The target was levodione reductase from Bacillaceae.

Target sequence: MGAFFGLKYVLKQMKEQNSGAVVNTASNGGLLGAPGMSAYVASKHAVIGLNKTAALEMAEYNVRVNAVAPSGVDTAMMKSIEKNAMGENAGEARKQFEASVPLNRYATAEEIADLMLFLSSEKASFISGSYYRIDGAQGATSV

Starting binder sequence: MESREIKKAIFRLLMASKDARLVDSDDDDSYFEIEMPDYTVYIEFDVDPDDILTLYAYKRRRR

All structures were modelled, and computation, not measurement, decided whether each substitution strengthened binding, weakened it or left it intact.

## Mutant 1: positions 57 and 63

Together, Ala57→Val and Arg63→Asn in the binder were predicted to stabilize the complex. Val57, in the binder's fourth strand, kept alanine's backbone hydrogen bond to target Ala21 and added packing against target Ser120. Valine suits a strand and offers more nonpolar surface, so it was the likelier contributor, particularly as loop position 63 made no lasting contact in either form. This mutant replaced the starting design as the reference.

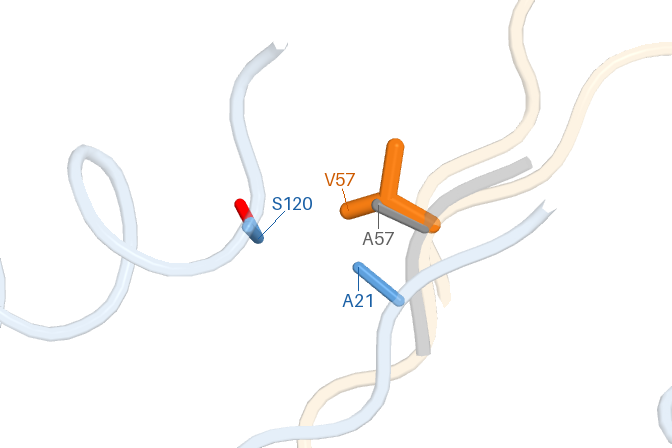
Ala57→Val beside target Ala21 and Ser120, with the old side chain in gray, the new one in orange and target residues in blue. These views use one predicted model apiece and draw its polar contacts as dashes; a bond that most other predictions lack is treated as absent in the text.

## Mutant 2: positions 2, 13 and 52

Predicted stability was essentially unchanged by Glu2→Met, Leu13→Arg and Ile52→Thr. In the binder's first helix, Met2 rested on target Val73, which glutamate had only grazed, while Arg13 gave up target Ala113 but formed a salt bridge with target Asp114. Thr52 exchanged packing on target Val47 for a hydrogen bond to target Lys44. Gains and losses may have cancelled, and the reference was retained.

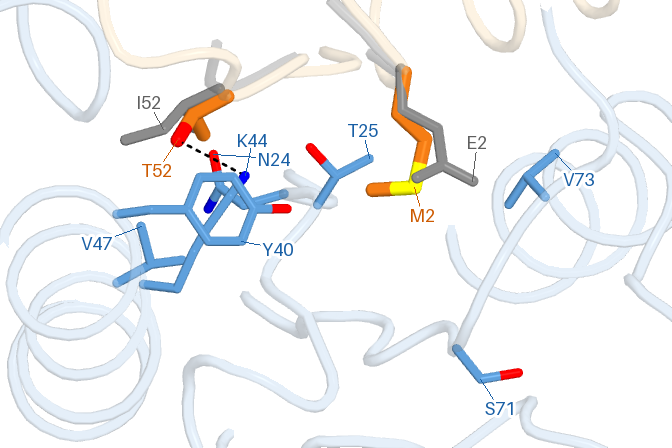
Glu2→Met and Ile52→Thr, with target residues including Lys44, Val47 and Val73.

## Mutant 3: positions 5, 10 and 53

Glu5→Arg, Ile10→Trp and Leu53→Gly were predicted to destabilize the complex severely. No reliable binding arrangement emerged, so only the old contacts offered clues. Binder Leu53 had hydrogen-bonded through its backbone to target Thr25 and packed against Thr25 and Met116; glycine would remove that packing and loosen the strand. Tryptophan may also have been too bulky where binder Ile10 had met target Ala113.

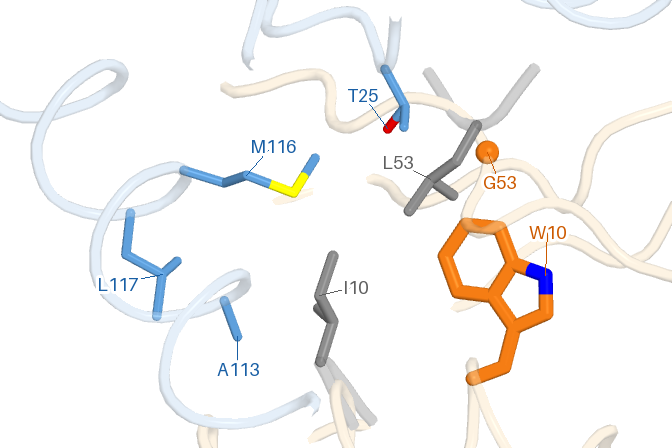
Leu53→Gly and Ile10→Trp, with target Thr25, Ala113, Met116 and Leu117.

## Mutant 4: positions 53, 55 and 60

A large destabilization was also predicted for Leu53→Tyr, Leu55→Ile and Arg60→Pro. Binder Tyr53 stayed paired with the target backbone but lost leucine's packing on Thr25 and Met116. Ile55 touched target Val23 and Met116, no longer reaching Leu117 or Ser120, and Pro60 lost arginine's hydrogen bonds to target Tyr9 and Gln13. Strand pairing alone was apparently insufficient without well-fitted side chains.

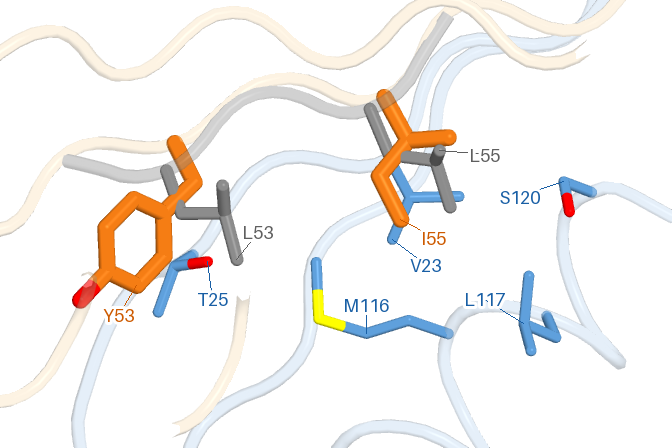
Leu55→Ile and Leu53→Tyr, with target Val23, Thr25, Met116, Leu117 and Ser120.

## Mutant 5: positions 1, 28 and 54

Combining Met1→Trp, Asp28→Tyr and Thr54→Leu strongly destabilized the modelled complex. Trp1 gained a contact with target Met77, and position 28 remained uninvolved. Leu54 lay against target Asn24 but could not reproduce threonine's hydrogen bond, and the bond from binder Ser3 to target Thr25 also disappeared. Leaving these polar groups without their partners may have outweighed the added packing.

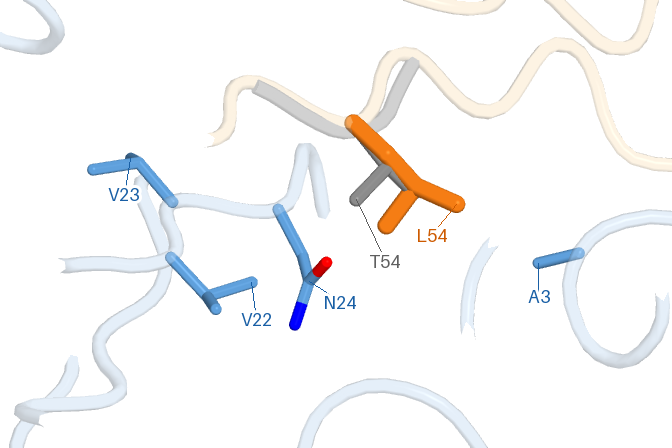
Thr54→Leu, with target Ala3, Val22, Val23 and Asn24.

## Mutant 6: positions 2, 41 and 50

The complex was predicted to be stabilized by Glu2→Met, Val41→Tyr and Asp50→Gly. Met2 now packed against both Pro70 and Val73 of the target, nonpolar residues better matched to methionine than to glutamate. In the binder's third strand, Tyr41 reached target Glu122 with packing and a hydrogen bond, where valine had made no lasting contact. Gly50 gave up only a glancing touch on target Ser43. The individual contributions could not be separated, and all three were carried forward in the new reference.

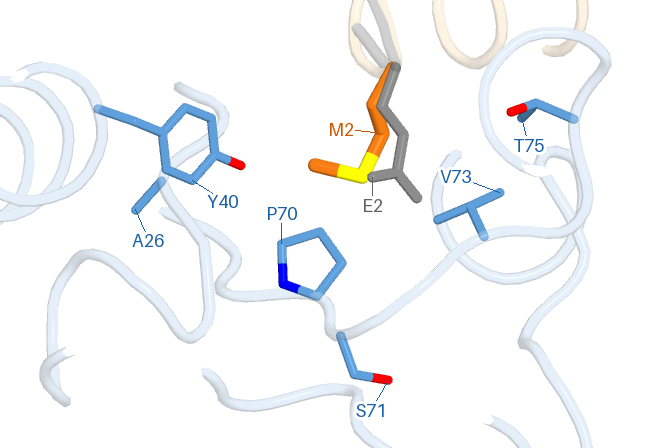
Glu2→Met, with target residues including Pro70, Ser71 and Val73.

## Mutant 7: positions 51 and 59

Asp51→Leu with Lys59→Leu was predicted to destabilize the complex markedly. Binder Leu51 preserved the backbone hydrogen bond to target Lys44 and added packing on target Tyr40. Leu59 lay against target Ser19 but forfeited lysine's salt bridge to target Glu122. Both substitutions removed a charge, and the lost ion pair was a plausible cause.

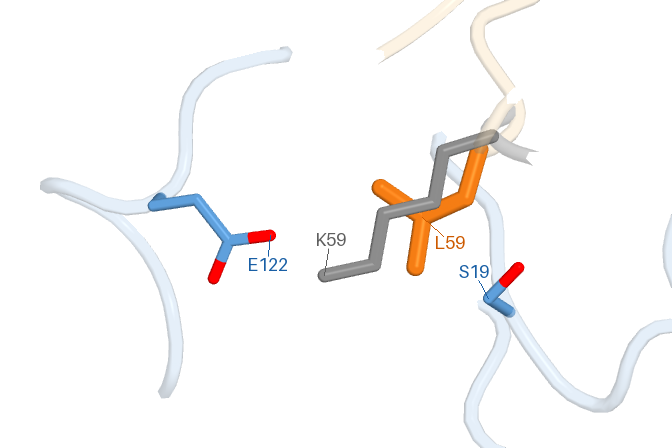
Lys59→Leu, with target Ser19 and Glu122.

## Mutant 8: positions 52 and 55

Ile52→Val and Leu55→Ile lowered the predicted stability of the complex. Val52 still packed on target Val47, whereas Ile55 again gained target Val23 at the expense of Leu117 and Ser120. Isoleucine branches closer to the backbone than leucine does, which suggested that shape mattered at binder position 55 as well as hydrophobicity.

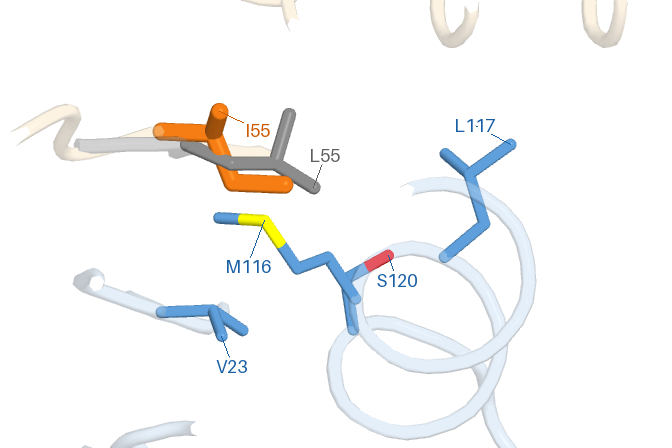
Leu55→Ile, with target Val23, Met116, Leu117 and Ser120.

## Mutant 9: positions 3, 9 and 56

For Ser3→His, Ala9→Met and Tyr56→Phe, the prediction was a much less stable complex. His3 kept the hydrogen bond to target Thr25 and added one to Lys44, while Met9 extended alanine's packing to target Ala113. Phe56 retained target Val10, Met14 and Val22 but exchanged Lys8 and Leu11 for Leu7. Binder Arg12 also lost its salt bridge to target Glu110. Larger side chains may have unsettled the helix, although the contacts did not clearly explain so large an effect.

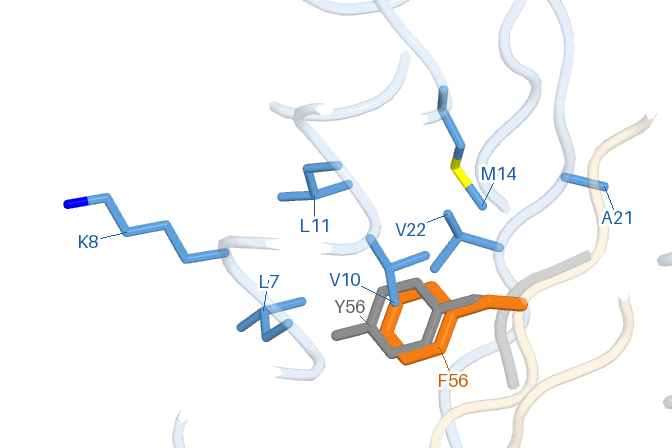
Tyr56→Phe, with target residues including Leu7, Lys8, Val10, Leu11, Met14 and Val22.

## Mutant 10: positions 5 and 59

Glu5→Ala and Lys59→Pro were predicted to destabilize the complex substantially. Ala5 touched target Thr75, as glutamate had. Pro59 shifted its backbone hydrogen bond from target Ser19 to Gln17 and, like leucine before it, lacked the salt bridge to target Glu122. The recurrence pointed to a need for positive charge here, though proline may also have strained the strand.

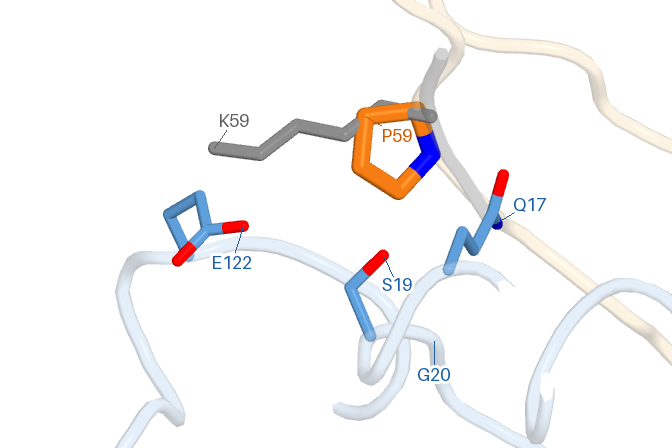
Lys59→Pro, with target Gln17, Ser19, Gly20 and Glu122.

## Mutant 11: positions 44, 52 and 55

Predicted stability fell sharply with Glu44→Met, Ile52→Ser and Leu55→Glu. Met44 traded a salt bridge with target Lys8 for packing on Gly6, Leu7 and Val10, and Ser52 left target Val47 to hydrogen-bond with Thr25 and Lys44. Glu55 kept its backbone pairing but none of leucine's packing. The binder shifted position, and its Tyr41 parted from target Glu122. A carboxylate was probably ill suited to the largely nonpolar surface around target Met116 and Leu117.

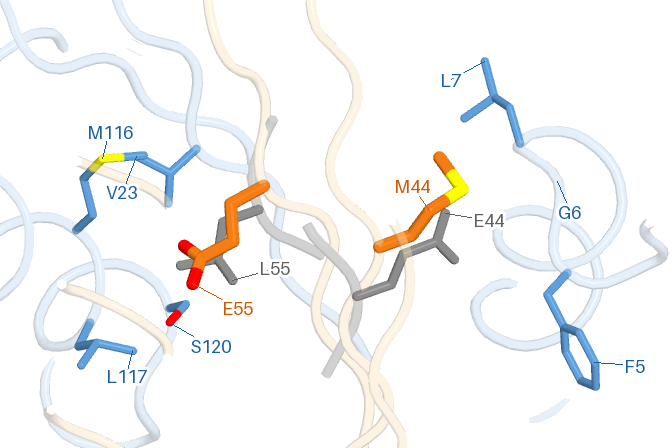
Leu55→Glu and Glu44→Met, with target residues including Gly6, Leu7, Val23, Met116 and Leu117.

## Mutant 12: positions 55 and 60

Leu55→Lys and Arg60→Lys greatly destabilized the predicted complex. Lys55 hydrogen-bonded to target Ser120 but lost the packing on Met116, Leu117 and Ser120, and Lys60 only brushed target Gln13 and Gln17, where arginine had rested on Gln17. Positive charge thus appeared no better a replacement for binder Leu55 than negative charge.

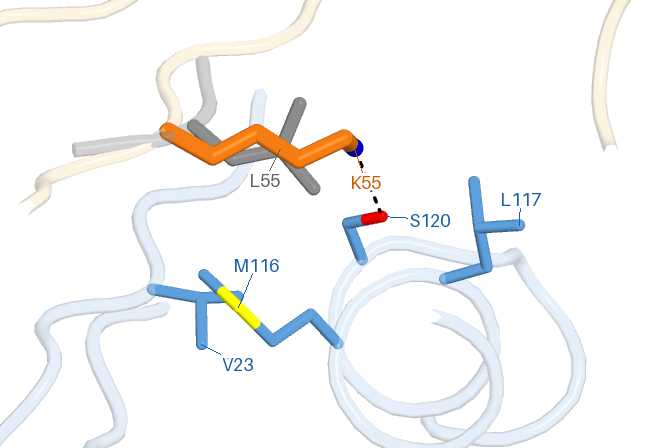
Leu55→Lys, with target Val23, Met116, Leu117 and Ser120.

## Mutant 13: positions 13 and 59

Pairing Leu13→Lys with Lys59→Leu was predicted to be strongly destabilizing. Lys13 kept leucine's contacts with target Ala113 and Leu117, reached Glu110 and formed a salt bridge with Asp114. Leu59 lost both the backbone bond to target Ser19 and the salt bridge to Glu122. The new ion pair on the binder's helix seemingly could not compensate for the one removed from its strand.

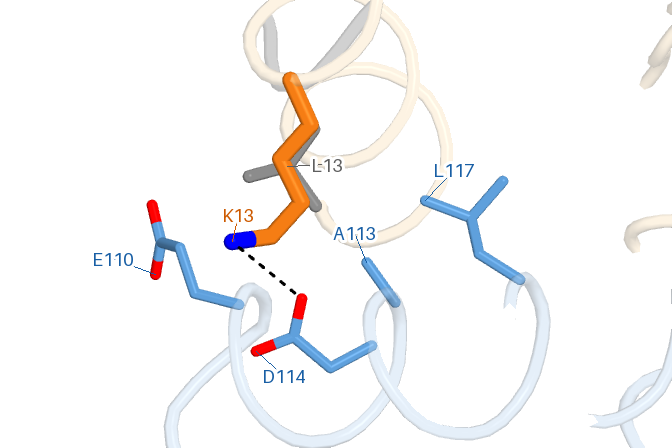
Leu13→Lys, with target Glu110, Ala113, Asp114 and Leu117.

## Mutant 14: positions 51 and 54

A less stable complex was predicted for Asp51→Tyr with Thr54→Leu. Tyr51 lost the backbone hydrogen bond to target Lys44 and made only marginal contact. Leu54 packed on target Phe5 and Asn24, again without threonine's hydrogen bond. Binder Tyr39 took over from Tyr41 in bonding to target Glu122, but the weakened polar anchoring of the fourth strand probably mattered more.

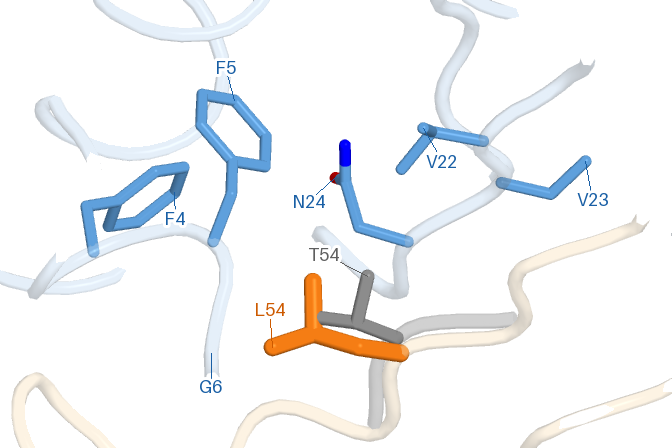
Thr54→Leu, with target residues including Phe5, Val23 and Asn24.

## Mutant 15: positions 5, 52 and 60

Glu5→Ala, Ile52→Thr and Arg60→Lys left predicted stability about where it was. Ala5 and Lys60 maintained the contacts with target Thr75 and Gln17, respectively, and Thr52 once more swapped target Val47 for a hydrogen bond to Lys44. This tolerance implicated Lys59→Pro in mutant 10 and Leu55→Lys in mutant 12 as the main causes of those losses. The reference was kept.

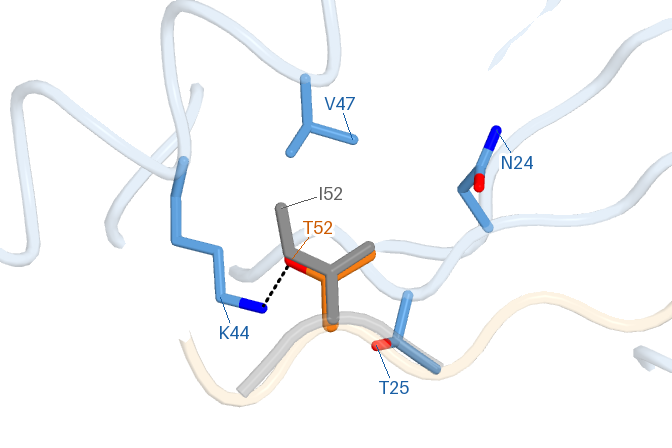
Ile52→Thr, with target Asn24, Thr25, Lys44 and Val47.

## Mutant 16: positions 20, 46 and 59

Ala20→Gly, Asp46→Val and Lys59→Pro were predicted to destabilize the complex. Binder loop position 20 made no lasting contact before or after. Val46 packed on target Ala3 in place of a salt bridge with Lys8, and Pro59 packed on target Gln17 and Ser19 in place of one with Glu122. Nonpolar contact again seemed a poor exchange for complementary charge.

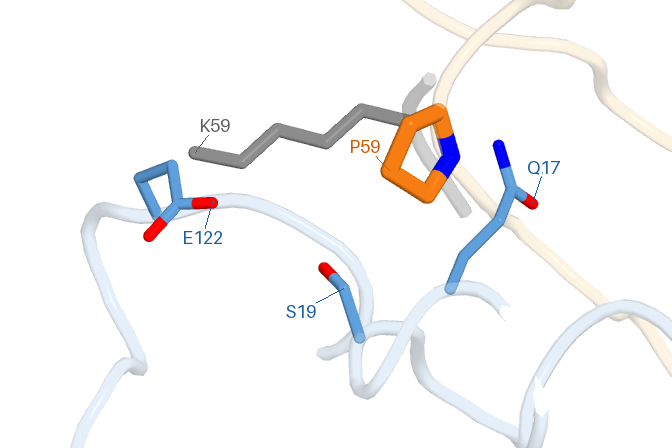
Lys59→Pro, with target Gln17, Ser19 and Glu122.

## Mutant 17: positions 13 and 54

With Leu13→Arg and Thr54→Arg, the modelled complex became less stable. Arg13 again left target Ala113 and formed a salt bridge with Asp114, while Arg54 retained a hydrogen bond to target Asn24. Binder Tyr58 lost contact with target Gln17. Because Arg13 had been tolerated in mutant 2, position 54 was the likelier cause, suggesting that threonine's compact shape counted alongside its hydrogen bond.

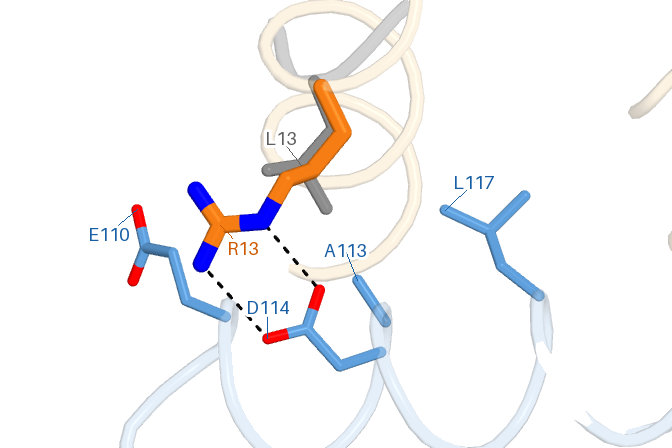
Leu13→Arg, with target Glu110, Ala113, Asp114 and Leu117.

## The final design

Mutant 6 was the best design overall, carrying Glu2→Met, Val41→Tyr, Asp50→Gly, Ala57→Val and Arg63→Asn. Its interface was modelled with confidence, and its complex was predicted to be far more stable than that of the starting design.

Final binder sequence: MMSREIKKAIFRLLMASKDARLVDSDDDDSYFEIEMPDYTYYIEFDVDPGDILTLYVYKRRRN

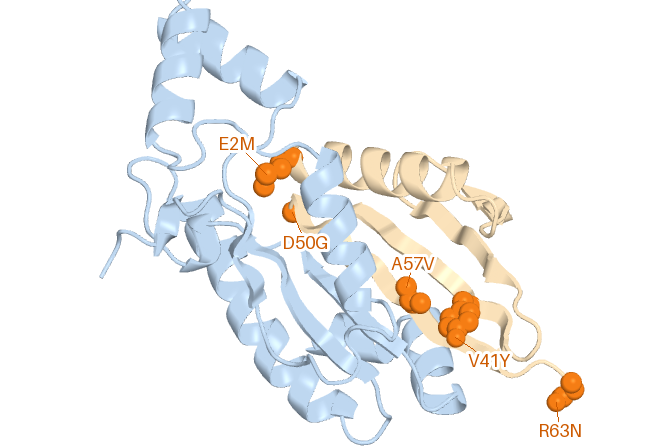
The final complex, with the target in pale blue, the binder in pale orange and side chains that differ from the start as orange spheres.

The predictions favored a binder strand paired with target Ala21, Val23 and Thr25. Along it, they favored leucine at binder positions 53 and 55 against target Met116, valine at 57 against target Ser120, and a small hydrogen-bonding threonine at 54 beside target Asn24. Binder Tyr56 and Tyr58 covered target Val10 and Met14, while Ile6, Ala9, Ile10 and Leu13 lined the target helix around Ala113, and Met2 capped target Pro70 and Val73.

Around this core, the preferred design matched the target's charges: binder Lys59 and Tyr41 engaged target Glu122, binder Glu44 and Asp46 met target Lys8, and binder Arg12 met target Glu110. Alanine at binder position 5, threonine at 52 and lysine at 60 were tolerated. Although substitutions were always tested in combination, the predictions argued against charge or isoleucine at 55, glycine or tyrosine at 53, long side chains at 54, and loss of the positive charge at 59.